# Antibody substitutions at the surface of a Y4mF family regulator

The starting design is an antibody Fv that sits with all three heavy-chain CDR loops and CDR-L3 against its target, a Y4mF family transcriptional regulator from Actinomycetaceae. All structures and binding effects here are computed, not measured.

Target sequence: MNALNGNMPPNNLASDRANDSTSGQFPLPTAQIGGVIKTARKEYGLTQQQLAELAGVSDRTVRTLEQGGLGPTLRSLLAVTGTLGLKVEVANR

Starting design: VH: QVQLVQSGAEVKKPGSSVKVSCKASGGSFRKLMISWVRQAPGQGLEWMGGILVILGTANYAQKFQGRVTITADESTSTAYMELSSLRSEDTAVYYCARGVASSGNVLDIWGQGTMVTVSS VL: DIQMTQSPSTLSASVGDRVTITCRASRDISNLLAWYQQKPGKAPKLLIYLASSLQSGVPSRFSGSGSGTEFTLTISSLQPDDFATYYCQQYLRFTGYTFGGGTKVEIK

Binder residues carry H: or L: for the heavy or light chain, and target residues have no prefix. Numbering is sequential along each chain and follows no antibody scheme.

H:Arg30 forms a salt bridge with Glu53, and H:Lys31 rests against the same glutamate. H:Ile54 lies across Gln50, Glu53 and Leu54 on one face of a helix. H:Ala101 meets Thr83, and L:Phe94 meets Tyr44. Each design is built from, and compared with, the best so far, called the parent.

## CDR-H2 and the Gln50–Leu54 helix

H:p.Ile54Leu moves the branch point of the side chain covering Gln50, Glu53 and Leu54. In predicted binding, this design falls far below the parent. No reliable pose emerges. Since the two residues are isomers, shape probably matters here beyond hydrophobicity.

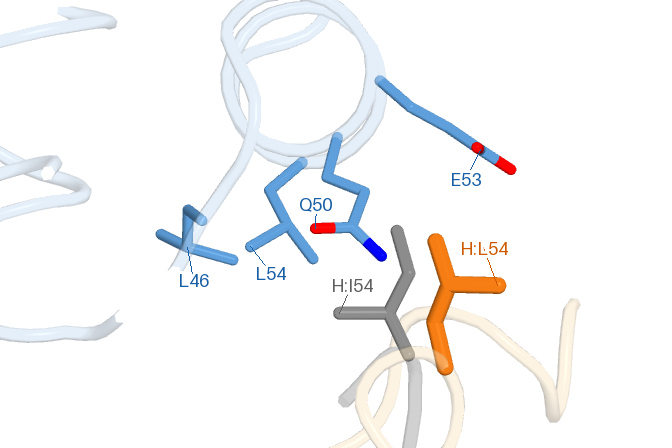
H:p.Ile54Leu laid onto the parent's pose, with the old side chain gray, the new one orange, and target Leu46, Gln50, Glu53 and Leu54 blue. Only one of the repeated predictions is pictured each time, with dashes for its possible hydrogen bonds; a bond that most other predictions lack is treated as absent in the text.

H:p.Ile54Glu puts an acid at the same helix contact. The thing to know about this substitution is that it weakens the predicted interaction. The binder cannot be placed confidently, though a carboxylate would plausibly suit neither acidic Glu53 nor nonpolar Leu54.

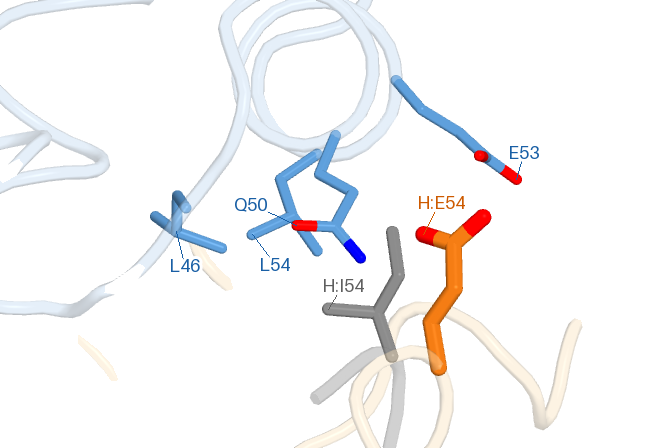
H:p.Ile54Glu laid onto the parent's pose, with Leu46, Gln50, Glu53 and Leu54.

## CDR-H1 and the light-chain loops

H:p.Lys31Arg/L:p.Arg93Leu/L:p.Phe94Lys changes the lysine against Glu53, an arginine grazing Tyr44 and Gly85, and the phenylalanine against Tyr44. Following these substitutions, the target is expected to be bound about as well as by the parent, which is retained. H:Arg31 hydrogen-bonds to the Glu53 backbone and lies against Glu53 and Leu54, while L:Leu93 and L:Lys94 both contact Tyr44. The added contacts bring no clear net gain.

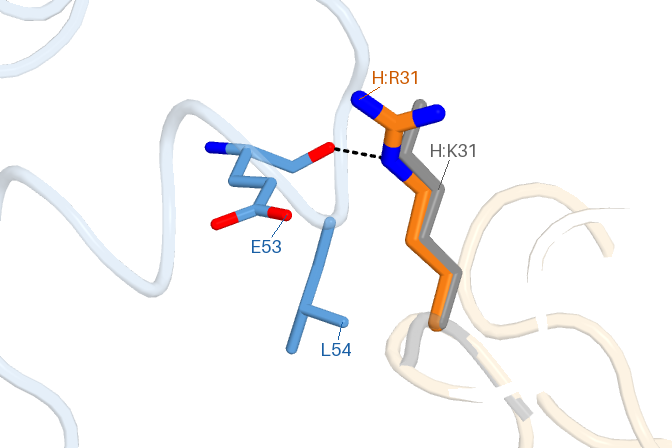
H:p.Lys31Arg with Glu53 and Leu54.

H:p.Arg30Gln/L:p.Arg27Tyr/L:p.Ser30Leu replaces the salt-bridge partner of Glu53, an arginine without steady contact, and a serine brushing Lys87. By prediction, this set greatly underperforms the parent. It yields no dependable pose. Losing the charge pair is a plausible cause, but no design tests that alone.

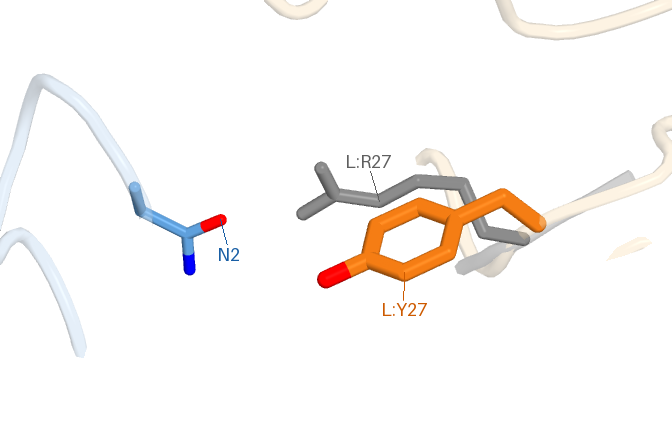
L:p.Arg27Tyr laid onto the parent's pose, with Asn2.

## Around Tyr44, Leu46 and Gln50

H:p.Leu55Ala shortens a side chain that only skims Tyr44, Gly45 and Gln50. This substitution strengthens the modelled interaction, and the design becomes the parent. H:Ala55 lightly touches those residues and Leu46, but the main gains lie elsewhere: H:Arg30 packs against Glu53, H:Leu52 meets Leu46, and H:Thr57 hydrogen-bonds to the Tyr44 backbone. Removing nonpolar bulk may let the loop settle closer.

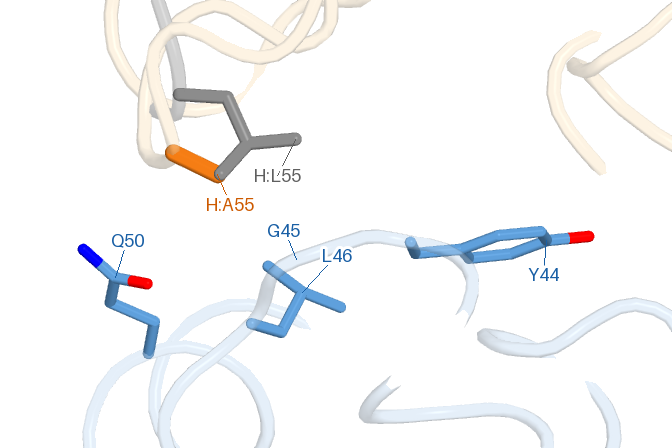
H:p.Leu55Ala with Tyr44, Gly45, Leu46 and Gln50.

H:p.Ala55Pro puts a ring in place of that lightly touching alanine. Following this change, the target is predicted to be bound far less well than by the parent. The binder takes a different pose, with H:Pro55 against Tyr44, Thr83, Leu84 and Gly85. Proline restricts the backbone and lacks an amide hydrogen, so it may disturb the loop's shape.

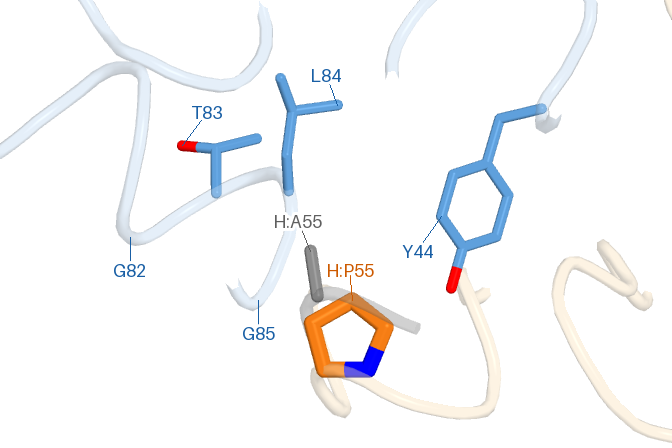
H:p.Ala55Pro with Tyr44, Gly82, Thr83, Leu84 and Gly85, the parent laid onto the new pose.

H:p.Ile54Trp enlarges the residue covering Gln50, Glu53 and Leu54, which in this parent also makes a backbone hydrogen bond to Gln50. Its computed standing is far below the parent's. The pose changes, and H:Trp54 retains only the Leu54 contact. The indole is probably too large for the original fit.

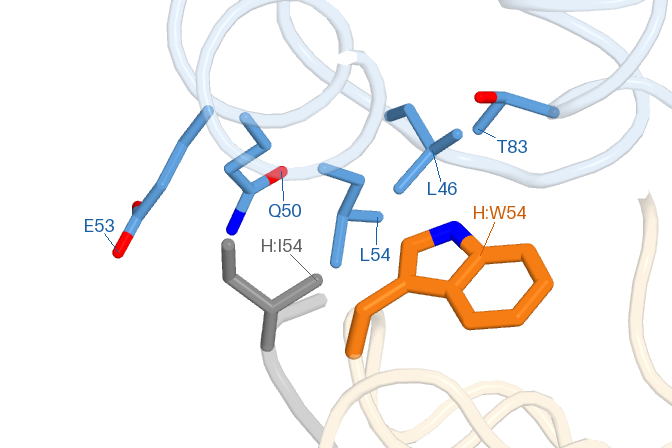
H:p.Ile54Trp with Leu46, Gln50, Glu53, Leu54 and Thr83.

L:p.Arg93Lys exchanges an arginine that now lies against Tyr44 and hydrogen-bonds to the Gly85 backbone. The point to note is that predicted binding stays about the same, so the parent is kept. L:Lys93 forms a salt bridge with Glu43 instead, which may offset the lost contacts.

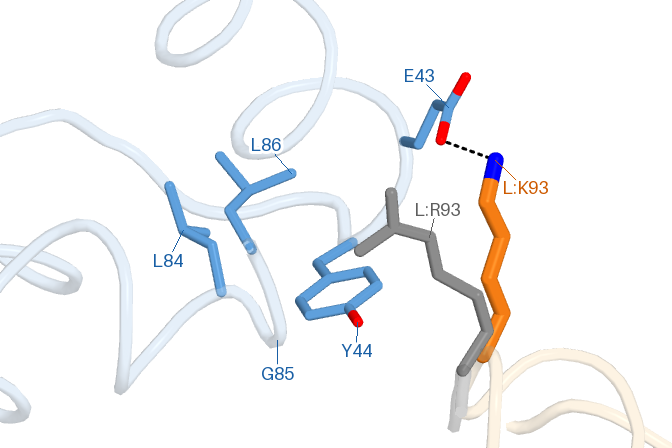
L:p.Arg93Lys with Glu43, Tyr44, Leu84, Gly85 and Leu86.

H:p.Leu32Met/H:p.Ala55Pro/L:p.Ser30Asn alters a leucine without lasting contact, the alanine skimming Tyr44 to Leu46 and Gln50, and a serine now hydrogen-bonded to Lys87. With these changes, the target is expected to be bound much worse than by the parent. No trustworthy pose results. Proline is the likely suspect, given its effect alone, though the others may contribute.

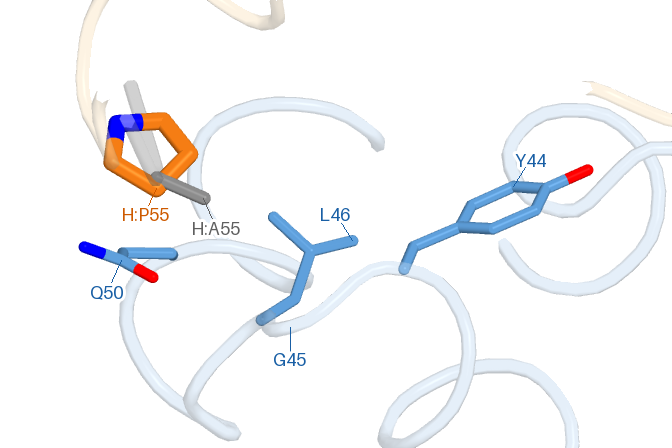
H:p.Ala55Pro laid onto the parent's pose, with Tyr44, Gly45, Leu46 and Gln50.

## Along CDR-H2, from H:Leu52 to H:Thr57

H:p.Leu52Lys puts a charge where leucine meets Leu46. In the prediction, it underperforms the parent. The pose shifts: H:Lys52 lies against Tyr44 and hydrogen-bonds to its backbone, and H:Asn105 gains a hydrogen bond to Tyr44. Meanwhile H:Thr57 loses its Tyr44 bond and its packing against Gly45. The new polar contacts apparently do not repay these losses and the broken leucine pairing.

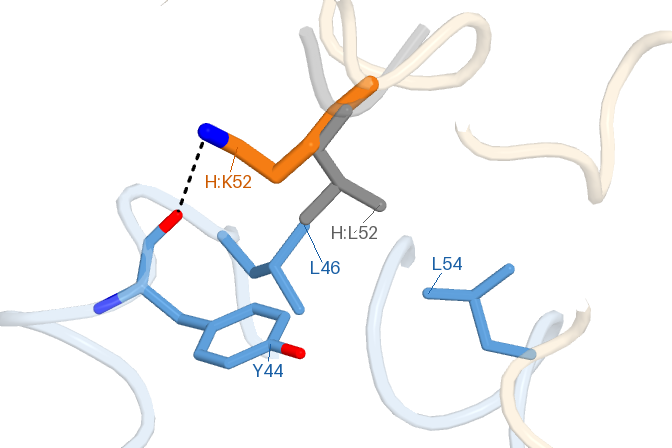
H:p.Leu52Lys with Tyr44, Leu46 and Leu54.

H:p.Ile54Val trims one carbon from the side chain spanning Gln50, Glu53 and Leu54. The thing to know is that it weakens the computed interaction. H:Val54 keeps the backbone bond to Gln50 and the packing against Gln50 and Leu54, but loses Glu53. Valine branches like isoleucine yet seems too short to cover the patch.

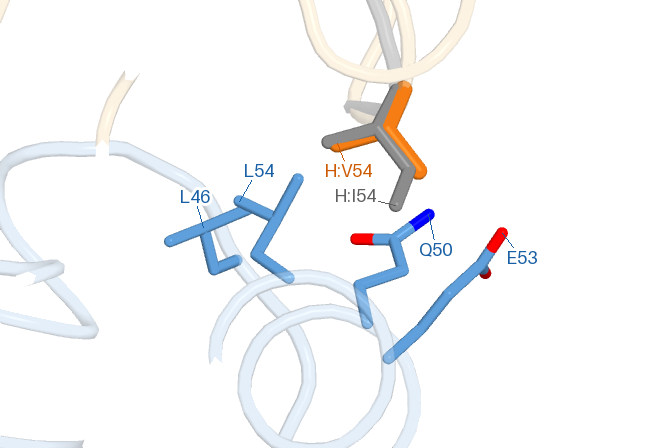
H:p.Ile54Val with Leu46, Gln50, Glu53 and Leu54, the parent laid onto the new pose.

H:p.Ile54Tyr brings an aromatic ring to the same three-residue patch. Following this substitution, the target should be bound far worse than by the parent, according to the prediction. In a different pose, H:Tyr54 merely grazes Tyr44, Leu84 and Gly85. As with tryptophan, the ring probably does not fit the original site.

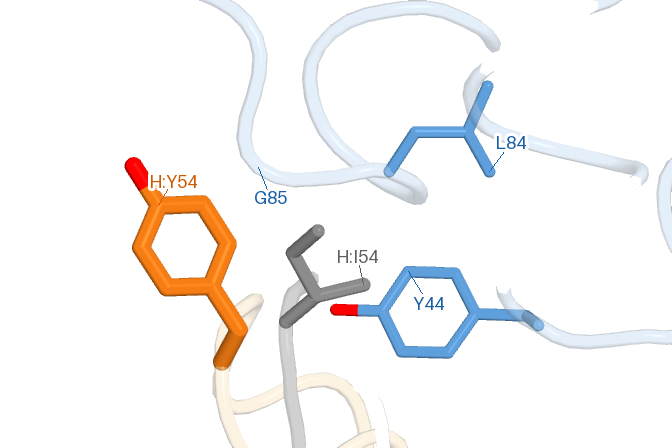
H:p.Ile54Tyr with Tyr44, Leu84 and Gly85, the parent laid onto the new pose.

H:p.Leu52Gly/H:p.Thr57Ile/H:p.Gly104Ser changes the leucine against Leu46, the threonine engaging Gly45 and the Tyr44 backbone, and a glycine brushing Gly82. This set stands far behind the parent in predicted binding. Its placement is uncertain. It removes both a nonpolar contact and a hydrogen-bonding hydroxyl, which could explain the loss, but the three effects cannot be separated.

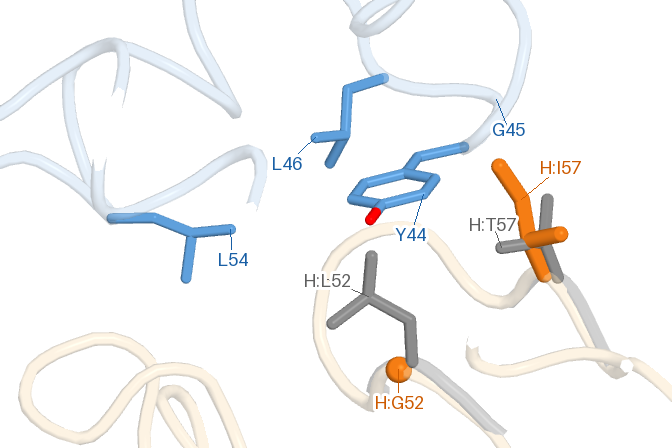
H:p.Thr57Ile/H:p.Leu52Gly laid onto the parent's pose, with Tyr44, Gly45, Leu46 and Leu54.

H:p.Ile54Lys places a positive charge at the contact with Gln50, Glu53 and Leu54. What matters here is that the modelled interaction becomes much weaker. The binder sits differently, and H:Lys54 only skims Tyr44, forming no salt bridge with Glu53. A flexible charged chain seems a poor replacement for compact nonpolar packing.

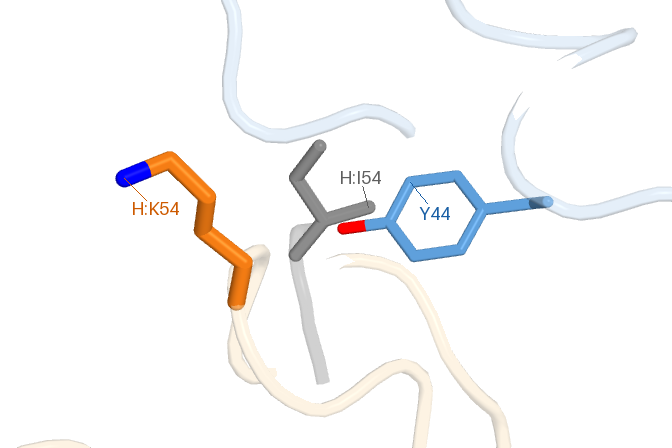
H:p.Ile54Lys with Tyr44, the parent laid onto the new pose.

H:p.Ala55Asn adds an amide where alanine lightly meets Tyr44, Gly45, Leu46 and Gln50. Afterward, the target is expected to be bound about as well as by the parent, and alanine stays. H:Asn55 hydrogen-bonds to the backbones of Tyr44 and Gly45. However, H:Ile54 loses its bond to Gln50 and H:Thr57 loses both its contacts, suggesting a roughly even trade.

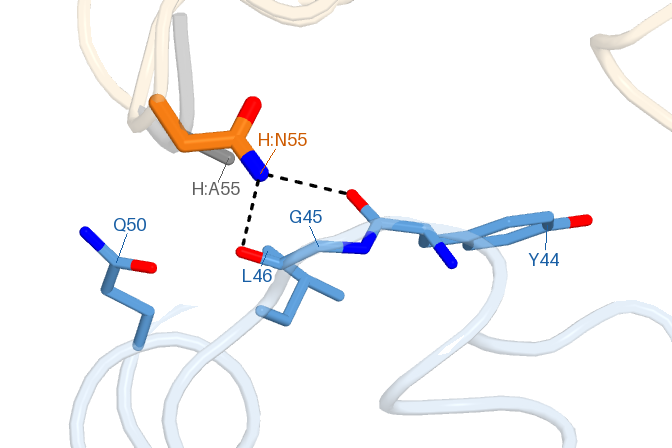
H:p.Ala55Asn with Tyr44, Gly45, Leu46 and Gln50.

## Heavy- and light-chain loops together

H:p.Ala55Pro/H:p.Ala101Pro/L:p.Ser30Asn replaces the alanine near Gly45, the alanine against Thr83, and the serine bonded to Lys87. Its predicted standing is far below the parent's. In a different pose, H:Pro55 meets Tyr44, Thr83, Leu84 and Gly85, H:Pro101 meets Tyr44, and L:Asn30 has no stable partner. H:Pro55 makes the same contacts when introduced alone, which suggests that it drives the rearrangement.

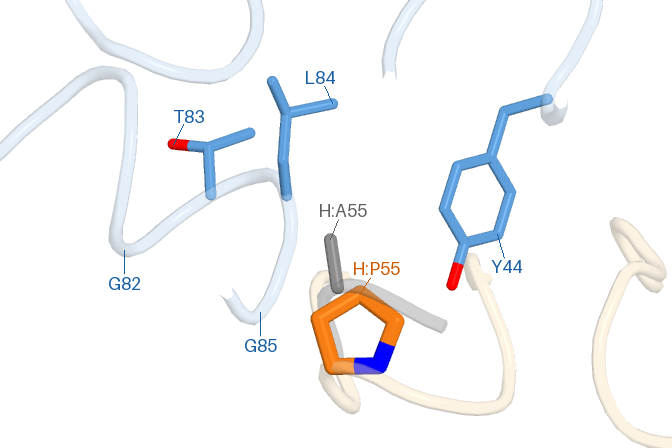
H:p.Ala55Pro with Tyr44, Gly82, Thr83, Leu84 and Gly85, the parent laid onto the new pose.

H:p.Ile54Thr/H:p.Thr57Asp/L:p.Arg93Phe alters the isoleucine on the helix, the threonine at Tyr44 and Gly45, and the arginine at Tyr44 and Gly85. The thing to know about this set is that it greatly weakens predicted binding. The binder is repositioned: H:Thr54 grazes Tyr44, H:Asp57 grazes Gly82 and Thr83, and L:Phe93 lies against Gln49, Gln50 and Glu53. Losing isoleucine probably contributes, although its share is not isolated.

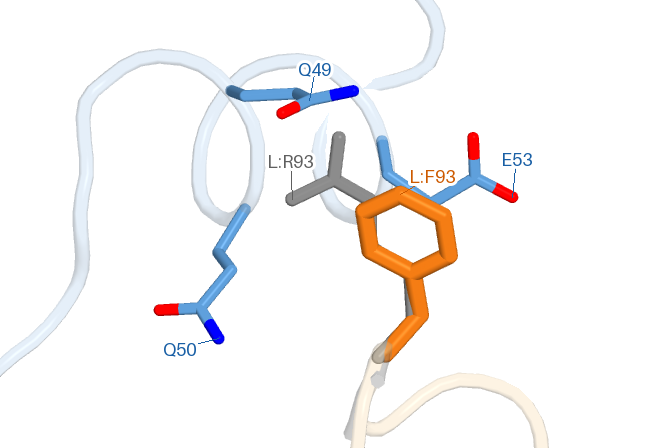
L:p.Arg93Phe with Gln49, Gln50 and Glu53, the parent laid onto the new pose.

H:p.Ala101Pro/L:p.Asn31Asp/L:p.Tyr97Phe changes the alanine against Thr83 and two residues without steady target contact. Following these substitutions, the target is predicted to be bound better than by the parent, and all three are kept. H:Pro101 rests against Leu54, L:Asp31 brushes Lys87, and L:Phe97 still lacks a steady contact. Proline may add nonpolar packing and aspartate a weak charge attraction, but no single substitution can be credited.

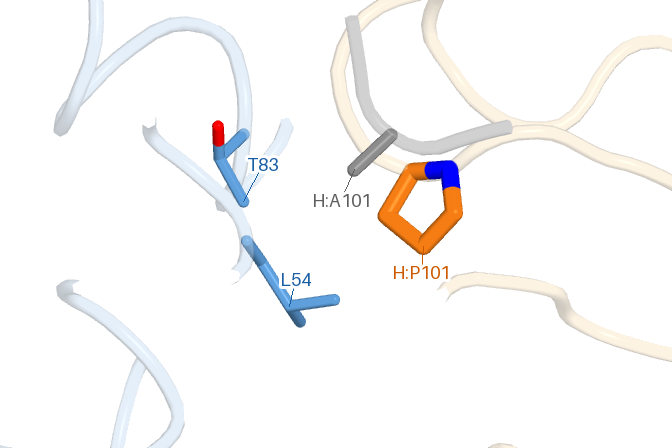
H:p.Ala101Pro with Leu54 and Thr83.

## The whole interface

The best design overall carries H:p.Leu55Ala/H:p.Ala101Pro/L:p.Asn31Asp/L:p.Tyr97Phe. Its predicted binding is far better than the starting design's, and its interface is modelled with moderate confidence.

Final design: VH: QVQLVQSGAEVKKPGSSVKVSCKASGGSFRKLMISWVRQAPGQGLEWMGGILVIAGTANYAQKFQGRVTITADESTSTAYMELSSLRSEDTAVYYCARGVPSSGNVLDIWGQGTMVTVSS VL: DIQMTQSPSTLSASVGDRVTITCRASRDISDLLAWYQQKPGKAPKLLIYLASSLQSGVPSRFSGSGSGTEFTLTISSLQPDDFATYYCQQYLRFTGFTFGGGTKVEIK

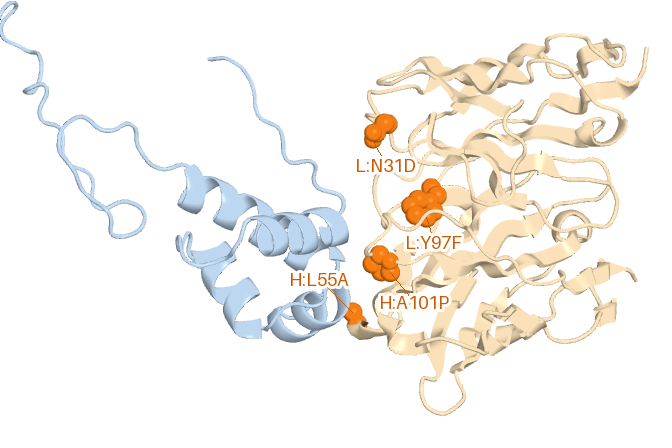
The final complex, with the target pale blue, the binder pale orange, and side chains that differ from the start as orange spheres.

The predictions favor compact nonpolar packing against the target's Gln50–Leu54 helix and neighboring Leu46. H:Ile54 is the clearest requirement, since every replacement tried fares worse, even leucine and valine. H:Leu52 covers Leu46, and H:Pro101, favored as part of a set, meets Leu54. Long basic side chains flank this patch, with H:Arg30 forming the salt bridge to Glu53 and H:Lys31 lying against Glu53 and Leu54.

Near Tyr44, the predictions favor a hydrogen-bond donor such as H:Thr57 and a small residue such as H:Ala55, where asparagine does about as well. L:Arg93 also contacts Tyr44, and lysine is tolerated in its place. The changes to avoid are proline at H:55, aromatic or charged residues at H:54, and lysine at H:52. New hydrogen bonds bring no predicted gain here when they displace existing CDR-H2 contacts.